# Antibody variants against a DUF4873 domain-containing protein

Target, a DUF4873 domain-containing protein from Pseudonocardiaceae: MSADDEDGYTGPAQVVVEGTEIAVEVELRGHFQPIDGYYRWYGRIAPNAELDRLCGGRRKKGEIRTPDGSATGELSDPDPWGRYRILGTSTPPFTVPTTLAAVPE

Starting Fv, with heavy (HC) and light (LC) chains each numbered sequentially: VH: EVQLVESGGGLVQPGGSLKLSCAASGFTFSSFYMNWVRQAPGKGLEWVARIDDMAMMYDTYYADSVKDRFTISRDDSKNTAYLQMNNLKTEDTAVYYCAREDQGEGYDFDYWGQGTLVTVSS VL: QTVVTQEPSLTVSPGGTVTLTCGSSTGAIDDDDRVNWVQQKPGQAPRGLIGGTSNRFSGTPARFSGSLLGGKAALTLSGVQPEDEAEYYCLLLLSGEDVFGGGTKLTVL

Predicted structure:
């Protein structure tokens, strides 16, 4: 791991919403949630007009695909710069070093 | 056991202000979104406001009916959410509930408080 | 501006089956959407029953099931009990706001 040794992924990805695949740039992070015992992952998607049009003001389930994996998450709540959030609570769309990670407490 | 306890309700004149509190226990408060929902006498539920967790930068969202008059906030060190209500109107009279929102699978309003009554009357 | 619509009232006999529906003014509700069902008995605080459209919360009786039906969310009660007499709200989770339906008053006679 080069910098900061943080769980996550930053770079190119694809998002699939309602069967439409969109090339995007993402910044994702994650951590274990001790209460439910699942990994939580989340982040922001760089502004993308097609993504905004497909979401149409509703929370949308979407598949996100990175070079390191894929997962389904919820897309919602673009910030003032048009960056959509995405979040999920199961297997993340990136590699997590589970043998080195303690459940955060 | 998850518990949410609202307080700070009372009688206030139109144009006045109140601050409600929602004290939480039994879960990792900082990992949940918090919501306020109100119910006017004899009416249905109306969503009022949401505040996200730290991971989502504590972003806030409001129903149009309260925008610019109400401010939702939280203090994770005290496990408490707040609703600052300014310029109150008679139509704001309601029982105010807090509810937590789990961002896990389902995105769930699973636990609710018992509510606190706000009466706005001359 | 999204309006969420529910039947104002329904009646069911004890032991019977009833389906409550939840529709959106902005289009069909589908498996990408998130719907919660909330129960409120007379004089009590609301209680969550179902999240994620179909997932029962801990303590929700198995006779409650959530589903999609013809572009609407549905709450089906099978084998209705007298204590199920309550008002039932659906909650549609939108981007930037959440919207409750008007509620369905269920009478058990």
């Amino acid at each position: 791991m080069s910098a900061d040794d943080e769980d996550g992924y930053t770079g190119p990805a694809q998002v699939v919403v309602e069967g439409t695949e969109i090339a995007v740039e993402v910044e994702l992070r994650g951590h274990f949630q001790p209460i439910d015992g699942y990994y939580r992952w989340y982040g922001r998607i760089a502004p993308n007009a097609e993504l905004d049009r497909l979401c149409g003001g509703r929370r949308k389930k979407g598949e996100i695909r990175t070079p390191d994996g894929s997962a389904t998450g919820e897309l919602s709540d673009p910030d003032p710069w048009g960056r959509y959030r995405i979040l999920g609570t199961s297997t993340p769309p990136f590699t997590v070093p589970t043998t080195l990670a303690a459940v955060p407490e | 056991e998850v518990q949410l306890v609202e307080s700070g309700g009372g009688l206030v004149q139109p144009g006045g202000s109140l601050k409600l509190s929602c004290a939480a226990s039994g879960f990792t408060f900082s990992s949940f979104y918090m919501n306020w929902v109100r119910q006017a006498p004899g009416k249905g539920l109306e969503w009022v406001a949401r505040i996200d967790d730290m991971a989502m930068m504590y972003d806030t969202y409001y129903a149009d009916s309260v925008k610019d008059r109400f401010t939702i906030s939280r203090d994770d060190s005290k496990n408490t959410a707040y609703l600052q209500m300014n310029n109150l109107k008679t139509e704001d009279t309601a029982v105010y509930y807090c509810a937590r929102e789990d961002q896990g699978e389902g995105y769930d309003f699973d636990y609710w408080g018992q509510g606190t009554l706000v009466t706005v009357s001359s | 501006q999204t309006v969420v619509t529910q039947e104002p009232s329904l009646t069911v006999s004890p032991g019977g089956t009833v389906t409550l529906t939840c529709g959106s003014s902005t289009g069909a509700i589908d498996d990408d959407d998130r719907v919660n069902w909330v129960q409120q008995k007379p004089g009590q605080a609301p209680r969550g029953l179902i999240g994620g459209t179909s997932n029962r919360f801990s303590g929700t009786p198995a006779r409650f099931s959530g589903s999609l039906l013809g572009g609407k969310a549905a709450l089906t009660l099978s084998g209705v009990q007298p204590e199920d007499e309550a008002e039932y709200y659906c909650l549609l989770l939108l981007s930037g706001e959440d919207v409750f339906g008007g509620g369905t008053k269920l009478t058990v006679l």

All structures and binding changes are computed predictions rather than measurements.

## Contacts around target Tyr42 and Gly57–Lys61

The first design, HC Ala55→Ile with LC Arg34→Tyr, is predicted to be a large improvement on the starting Fv. HC Ala55 touches only target Tyr42, whereas isoleucine also reaches His31 and Arg40. LC Arg34 sits near the like charge of target Lys61, whereas tyrosine lies against Arg59, Lys60, Lys61 and Glu74. Fuller packing and reduced repulsion may both contribute, and the pair is carried forward as the current lead.

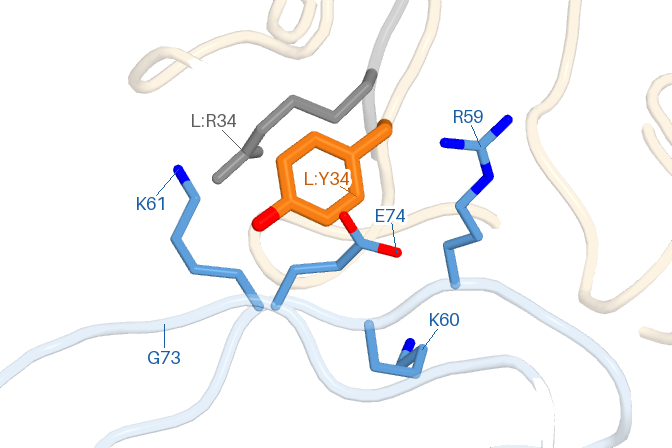
LC Arg34→Tyr, with the old side chain gray, the new one orange, and target Arg59, Lys60, Lys61 and Glu74 blue. In every panel, a dashed line is a polar contact in that particular model; the text goes by what most predictions agree on, which may be fewer bonds.

With LC Asp30→Thr and LC Ser95→Pro in place, predicted binding is far weaker than for the current lead. In the lead, LC Asp30 pairs with target Lys60 near Glu18, and LC Ser95 hydrogen-bonds to the backbones of target Gly57 and Asp77. The variant cannot be placed reliably on the target. Proline's rigidity and missing amide hydrogen could disturb backbone bonding, but this design does not separate the edits.

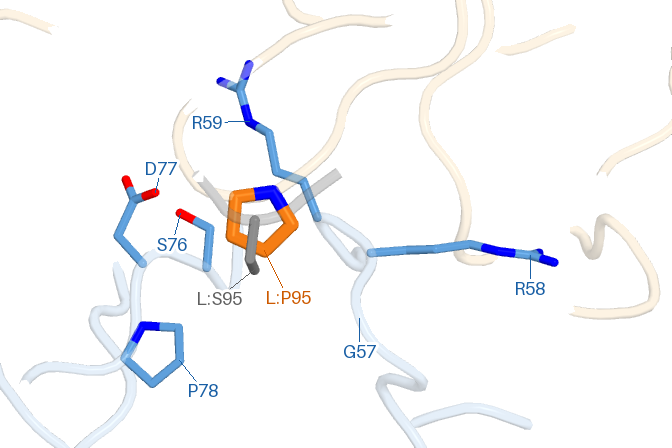
LC Ser95→Pro beside target Gly57, Arg58, Asp77 and Pro78.

If the binder is given LC Leu94→Asp, it is expected to bind worse than the current lead. Both residues rest against target Arg58, but aspartate forms no salt bridge, and a backbone hydrogen bond to target Arg59 disappears while others form elsewhere. Leucine may suit the arginine's aliphatic stem better than a carboxylate does.

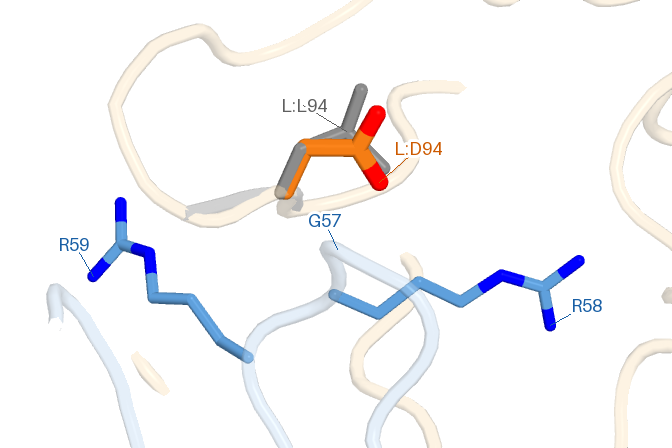
LC Leu94→Asp with target Gly57, Arg58 and Arg59.

## The surface around target Asp77 and Arg85

In the HC Arg50→Gln variant, modelled binding is far weaker than in the current lead. HC Arg50 forms a salt bridge with target Asp77, close to Arg59 and Arg85; glutamine instead hydrogen-bonds to Arg59. The edit removes repulsion as well as attraction, so the contacts do not readily explain so large a loss.

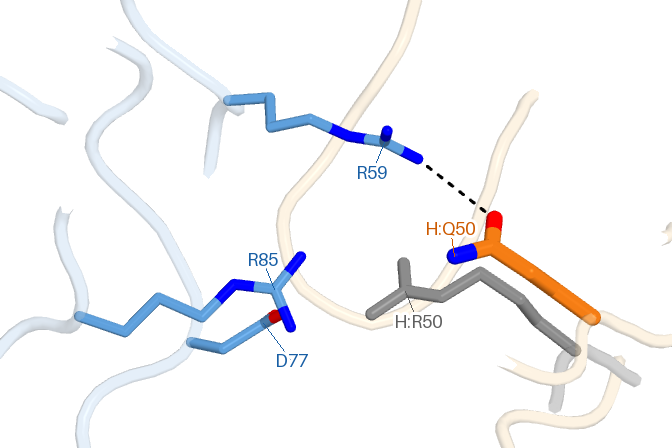
HC Arg50→Gln among target Arg59, Asp77 and Arg85.

Should the binder carry LC Ser95→Ile, its affinity is predicted to rise. Isoleucine keeps the backbone bond to target Gly57, gives up serine's bond to the Asp77 backbone, and nestles against Gly57, Arg58, Pro78 and Tyr84. The added nonpolar contact probably outweighs the lost hydrogen bonding. This design becomes the current lead.

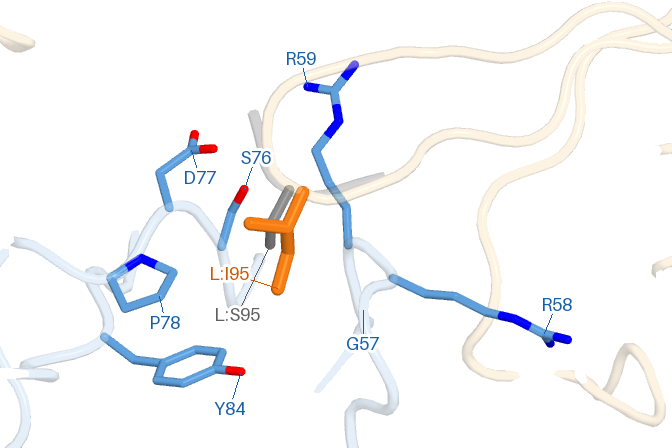
LC Ser95→Ile with target Gly57, Arg58, Pro78 and Tyr84.

The HC Asp52→Glu design shows essentially no predicted change from the current lead and is not retained. Either acid pairs with target Arg85. Glutamate avoids the like charge of target Asp77, but HC Arg50 loses both its bridge to Asp77 and its proximity to Arg85. These shifts may cancel.

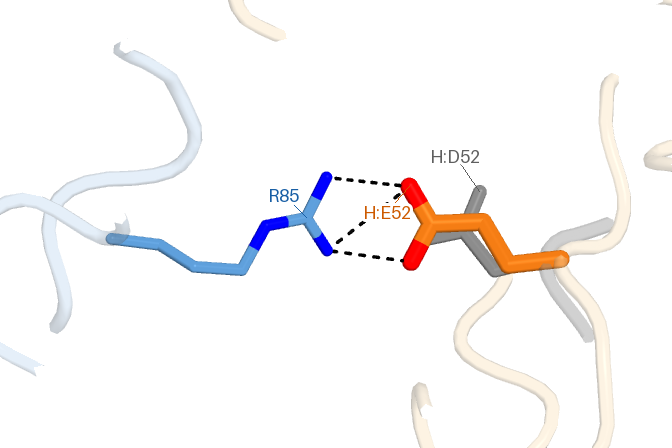
HC Asp52→Glu beside target Arg85.

With HC Met56→Phe in place, computed binding is about the same as for the current lead, which keeps methionine. The ring preserves contact with target Arg85 and Leu87 but not Tyr42. Among other shifts, HC Asp59 gains a salt bridge to target Arg85 while HC Asp53 loses its bridge to target Arg40, suggesting an even trade.

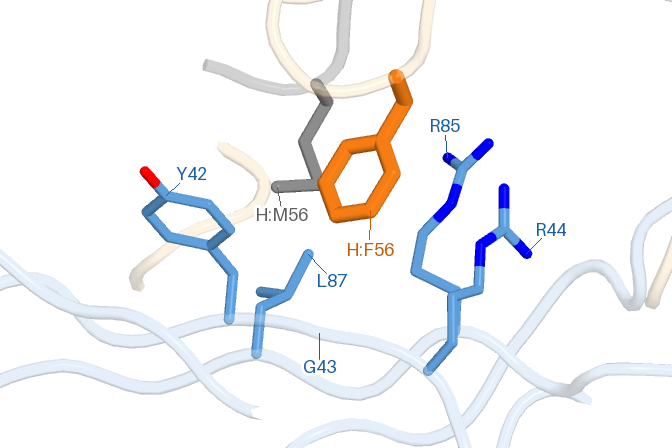
HC Met56→Phe with target Tyr42, Arg85 and Leu87.

## CDR-L1 and neighboring contacts

If the binder is given HC Arg50→Gln and LC Asp32→Glu, it is expected to bind much as the current lead does. HC Gln50 lacks the bridge to target Asp77 and only grazes Arg59. LC Glu32 preserves bonds to the target Glu18 and Lys61 backbones and adds packing against Val17 and Lys61. This may offset the glutamine's earlier cost, although the background now also includes LC Ile95. Neither edit is kept.

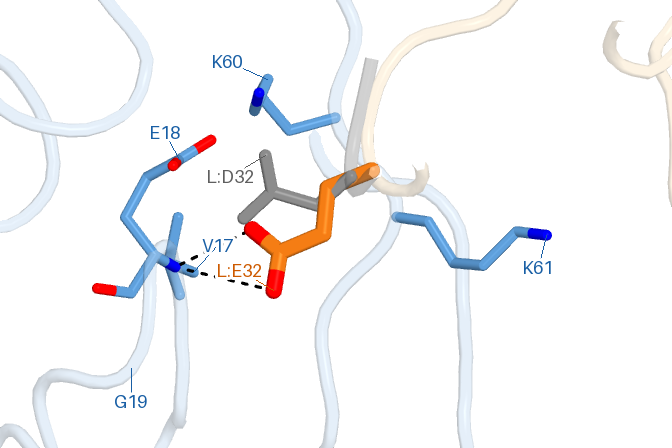
LC Asp32→Glu with target Val17, Glu18 and Lys61.

In the LC Asp33→Tyr variant, predicted binding is far weaker than in the current lead. LC Asp33 lies against target Arg58 and Lys60 and forms salt bridges with both. No dependable binding geometry emerges for the variant, plausibly because a bulky, neutral ring cannot replace that charge pairing.

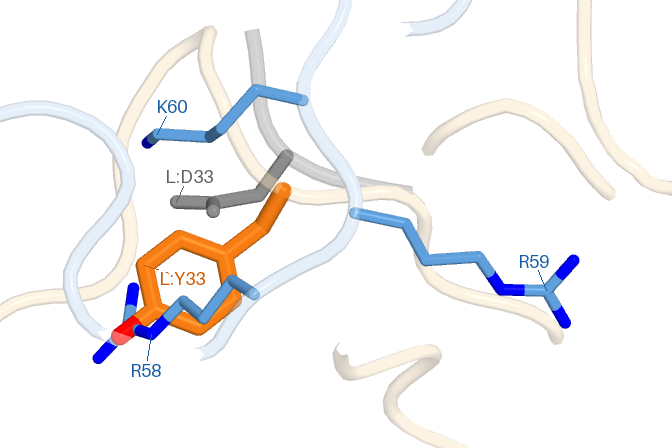
LC Asp33→Tyr, laid onto the earlier design's pose, with target Arg58, Arg59 and Lys60.

Should the binder carry LC Gly27→Lys and LC Leu94→Arg, its affinity is predicted to fall far below the current lead's. LC Lys27 retains a backbone bond to target Arg58 and adds contacts including a bridge to Glu18, but approaches Lys60. At LC 94, packing shifts from target Arg58 to Gly57. Extra positive charge beside this basic stretch may be responsible, though neither edit can be blamed individually.

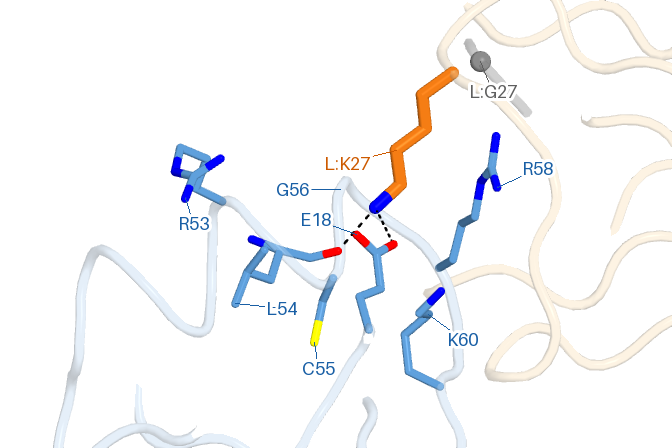
LC Gly27→Lys with target Glu18, Leu54, Arg58 and Lys60.

LC Asp30→Thr, taken alone, is a predicted improvement and joins the current lead. Aspartate pairs with target Lys60 but sits near the negative Glu18; threonine forgoes that pairing to touch and hydrogen-bond with Glu18. LC Asp31 also gains a backbone bond to target Lys61. Replacing repulsion with a polar contact probably helps, and the result points to LC Pro95 as the likelier liability in the earlier pair.

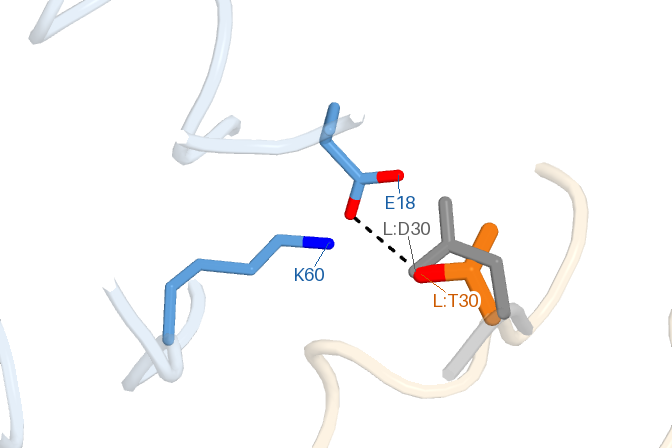
LC Asp30→Thr beside target Glu18 and Lys60.

## Contacts from CDR-H3, CDR-L1 and CDR-H1

With HC Gly104→Glu in place, modelled binding roughly matches the current lead's. Glycine makes no persistent contact, whereas glutamate touches target Tyr38 and bonds through its backbone to Thr89. The contacts do not explain why no benefit follows, and glycine stays.

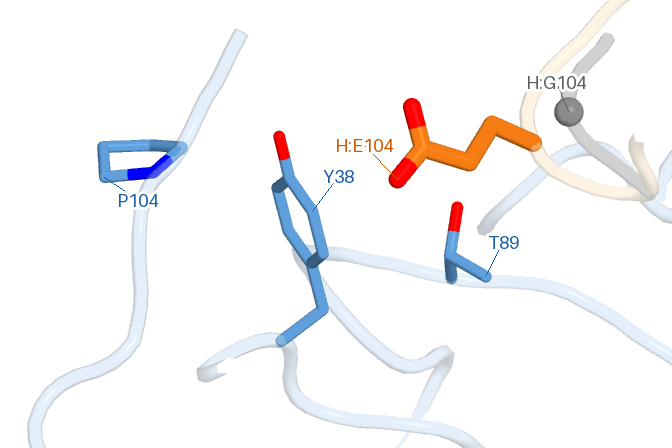
HC Gly104→Glu with target Tyr38, Thr89 and Pro104.

If the binder is given LC Asp31→Glu, it is expected to bind about as well as the current lead, which keeps aspartate. Both residues engage target Lys61 through their own backbone, so side-chain length probably matters little.

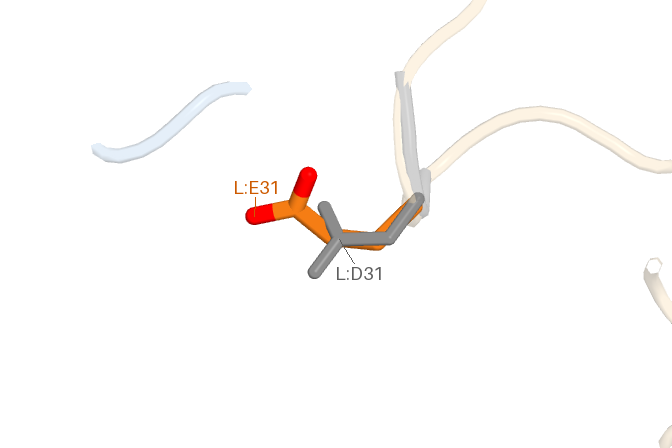
LC Asp31→Glu, with no target residue close enough to be drawn.

In the LC Gly27→Thr variant, computed binding is about as strong as in the current lead. The backbone bond to target Arg58 persists, and threonine adds a side-chain bond to it. That arginine is already well supplied with partners, perhaps leaving little to gain. The edit is not kept.

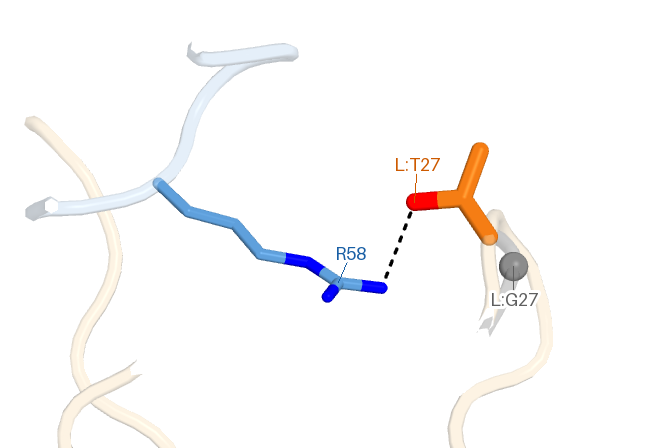
LC Gly27→Thr beside target Arg58.

Should the binder carry HC Tyr33→Arg, its predicted affinity holds roughly steady, leaving the current lead unchanged. Tyrosine hydrogen-bonds to target Arg85; arginine instead pairs with Glu74 while approaching Arg59 and Arg85. Repulsion, together with the lost bond from HC Tyr107 to target Glu74, may cancel the new attraction.

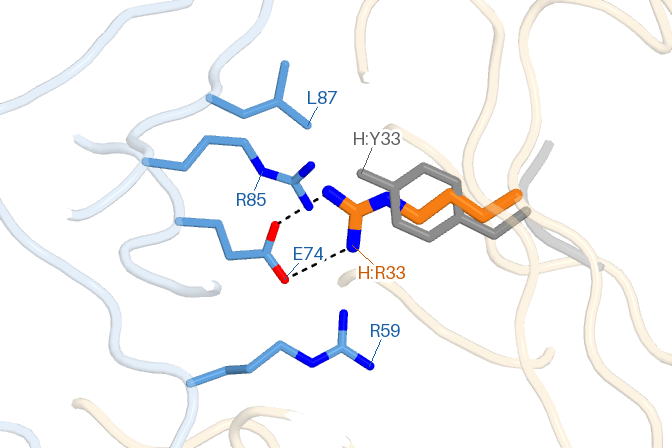
HC Tyr33→Arg among target Arg59, Glu74, Arg85 and Leu87.

## The whole interface

The best design overall combines HC Ala55→Ile with LC Asp30→Thr, LC Arg34→Tyr and LC Ser95→Ile. Its interface is modelled with confidence, and its predicted binding is far better than the starting Fv's.

Its sequence: VH: EVQLVESGGGLVQPGGSLKLSCAASGFTFSSFYMNWVRQAPGKGLEWVARIDDMIMMYDTYYADSVKDRFTISRDDSKNTAYLQMNNLKTEDTAVYYCAREDQGEGYDFDYWGQGTLVTVSS VL: QTVVTQEPSLTVSPGGTVTLTCGSSTGAITDDDYVNWVQQKPGQAPRGLIGGTSNRFSGTPARFSGSLLGGKAALTLSGVQPEDEAEYYCLLLLIGEDVFGGGTKLTVL

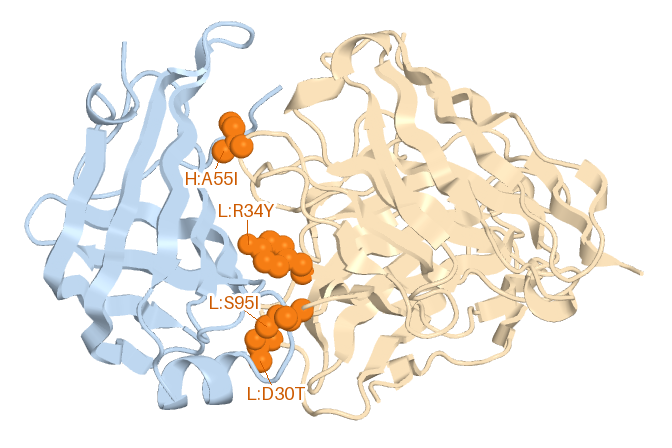
The final complex, with the target pale blue, the binder pale orange, and side chains that differ from the start as orange spheres.

The predictions favor a binder that meets the target's basic Arg58–Lys61 stretch with backbone hydrogen bonds, an acid at LC 33 and nonpolar side chains at LC 94 and 95. Neutral, polar threonine suits LC 30, beside target Glu18. Isoleucine at HC 55 and tyrosine at LC 34 are favored as a pair. Arginine is the safer choice at HC 50, while HC 52 accepts either acid and HC 56 either methionine or phenylalanine.

The changes to avoid, on the same predictions, are tyrosine at LC 33, charge at LC 94 and probably proline at LC 95, along with added positive charge near the basic stretch. Extra hydrogen bonds from LC 27 or HC 104 bring no evident advantage.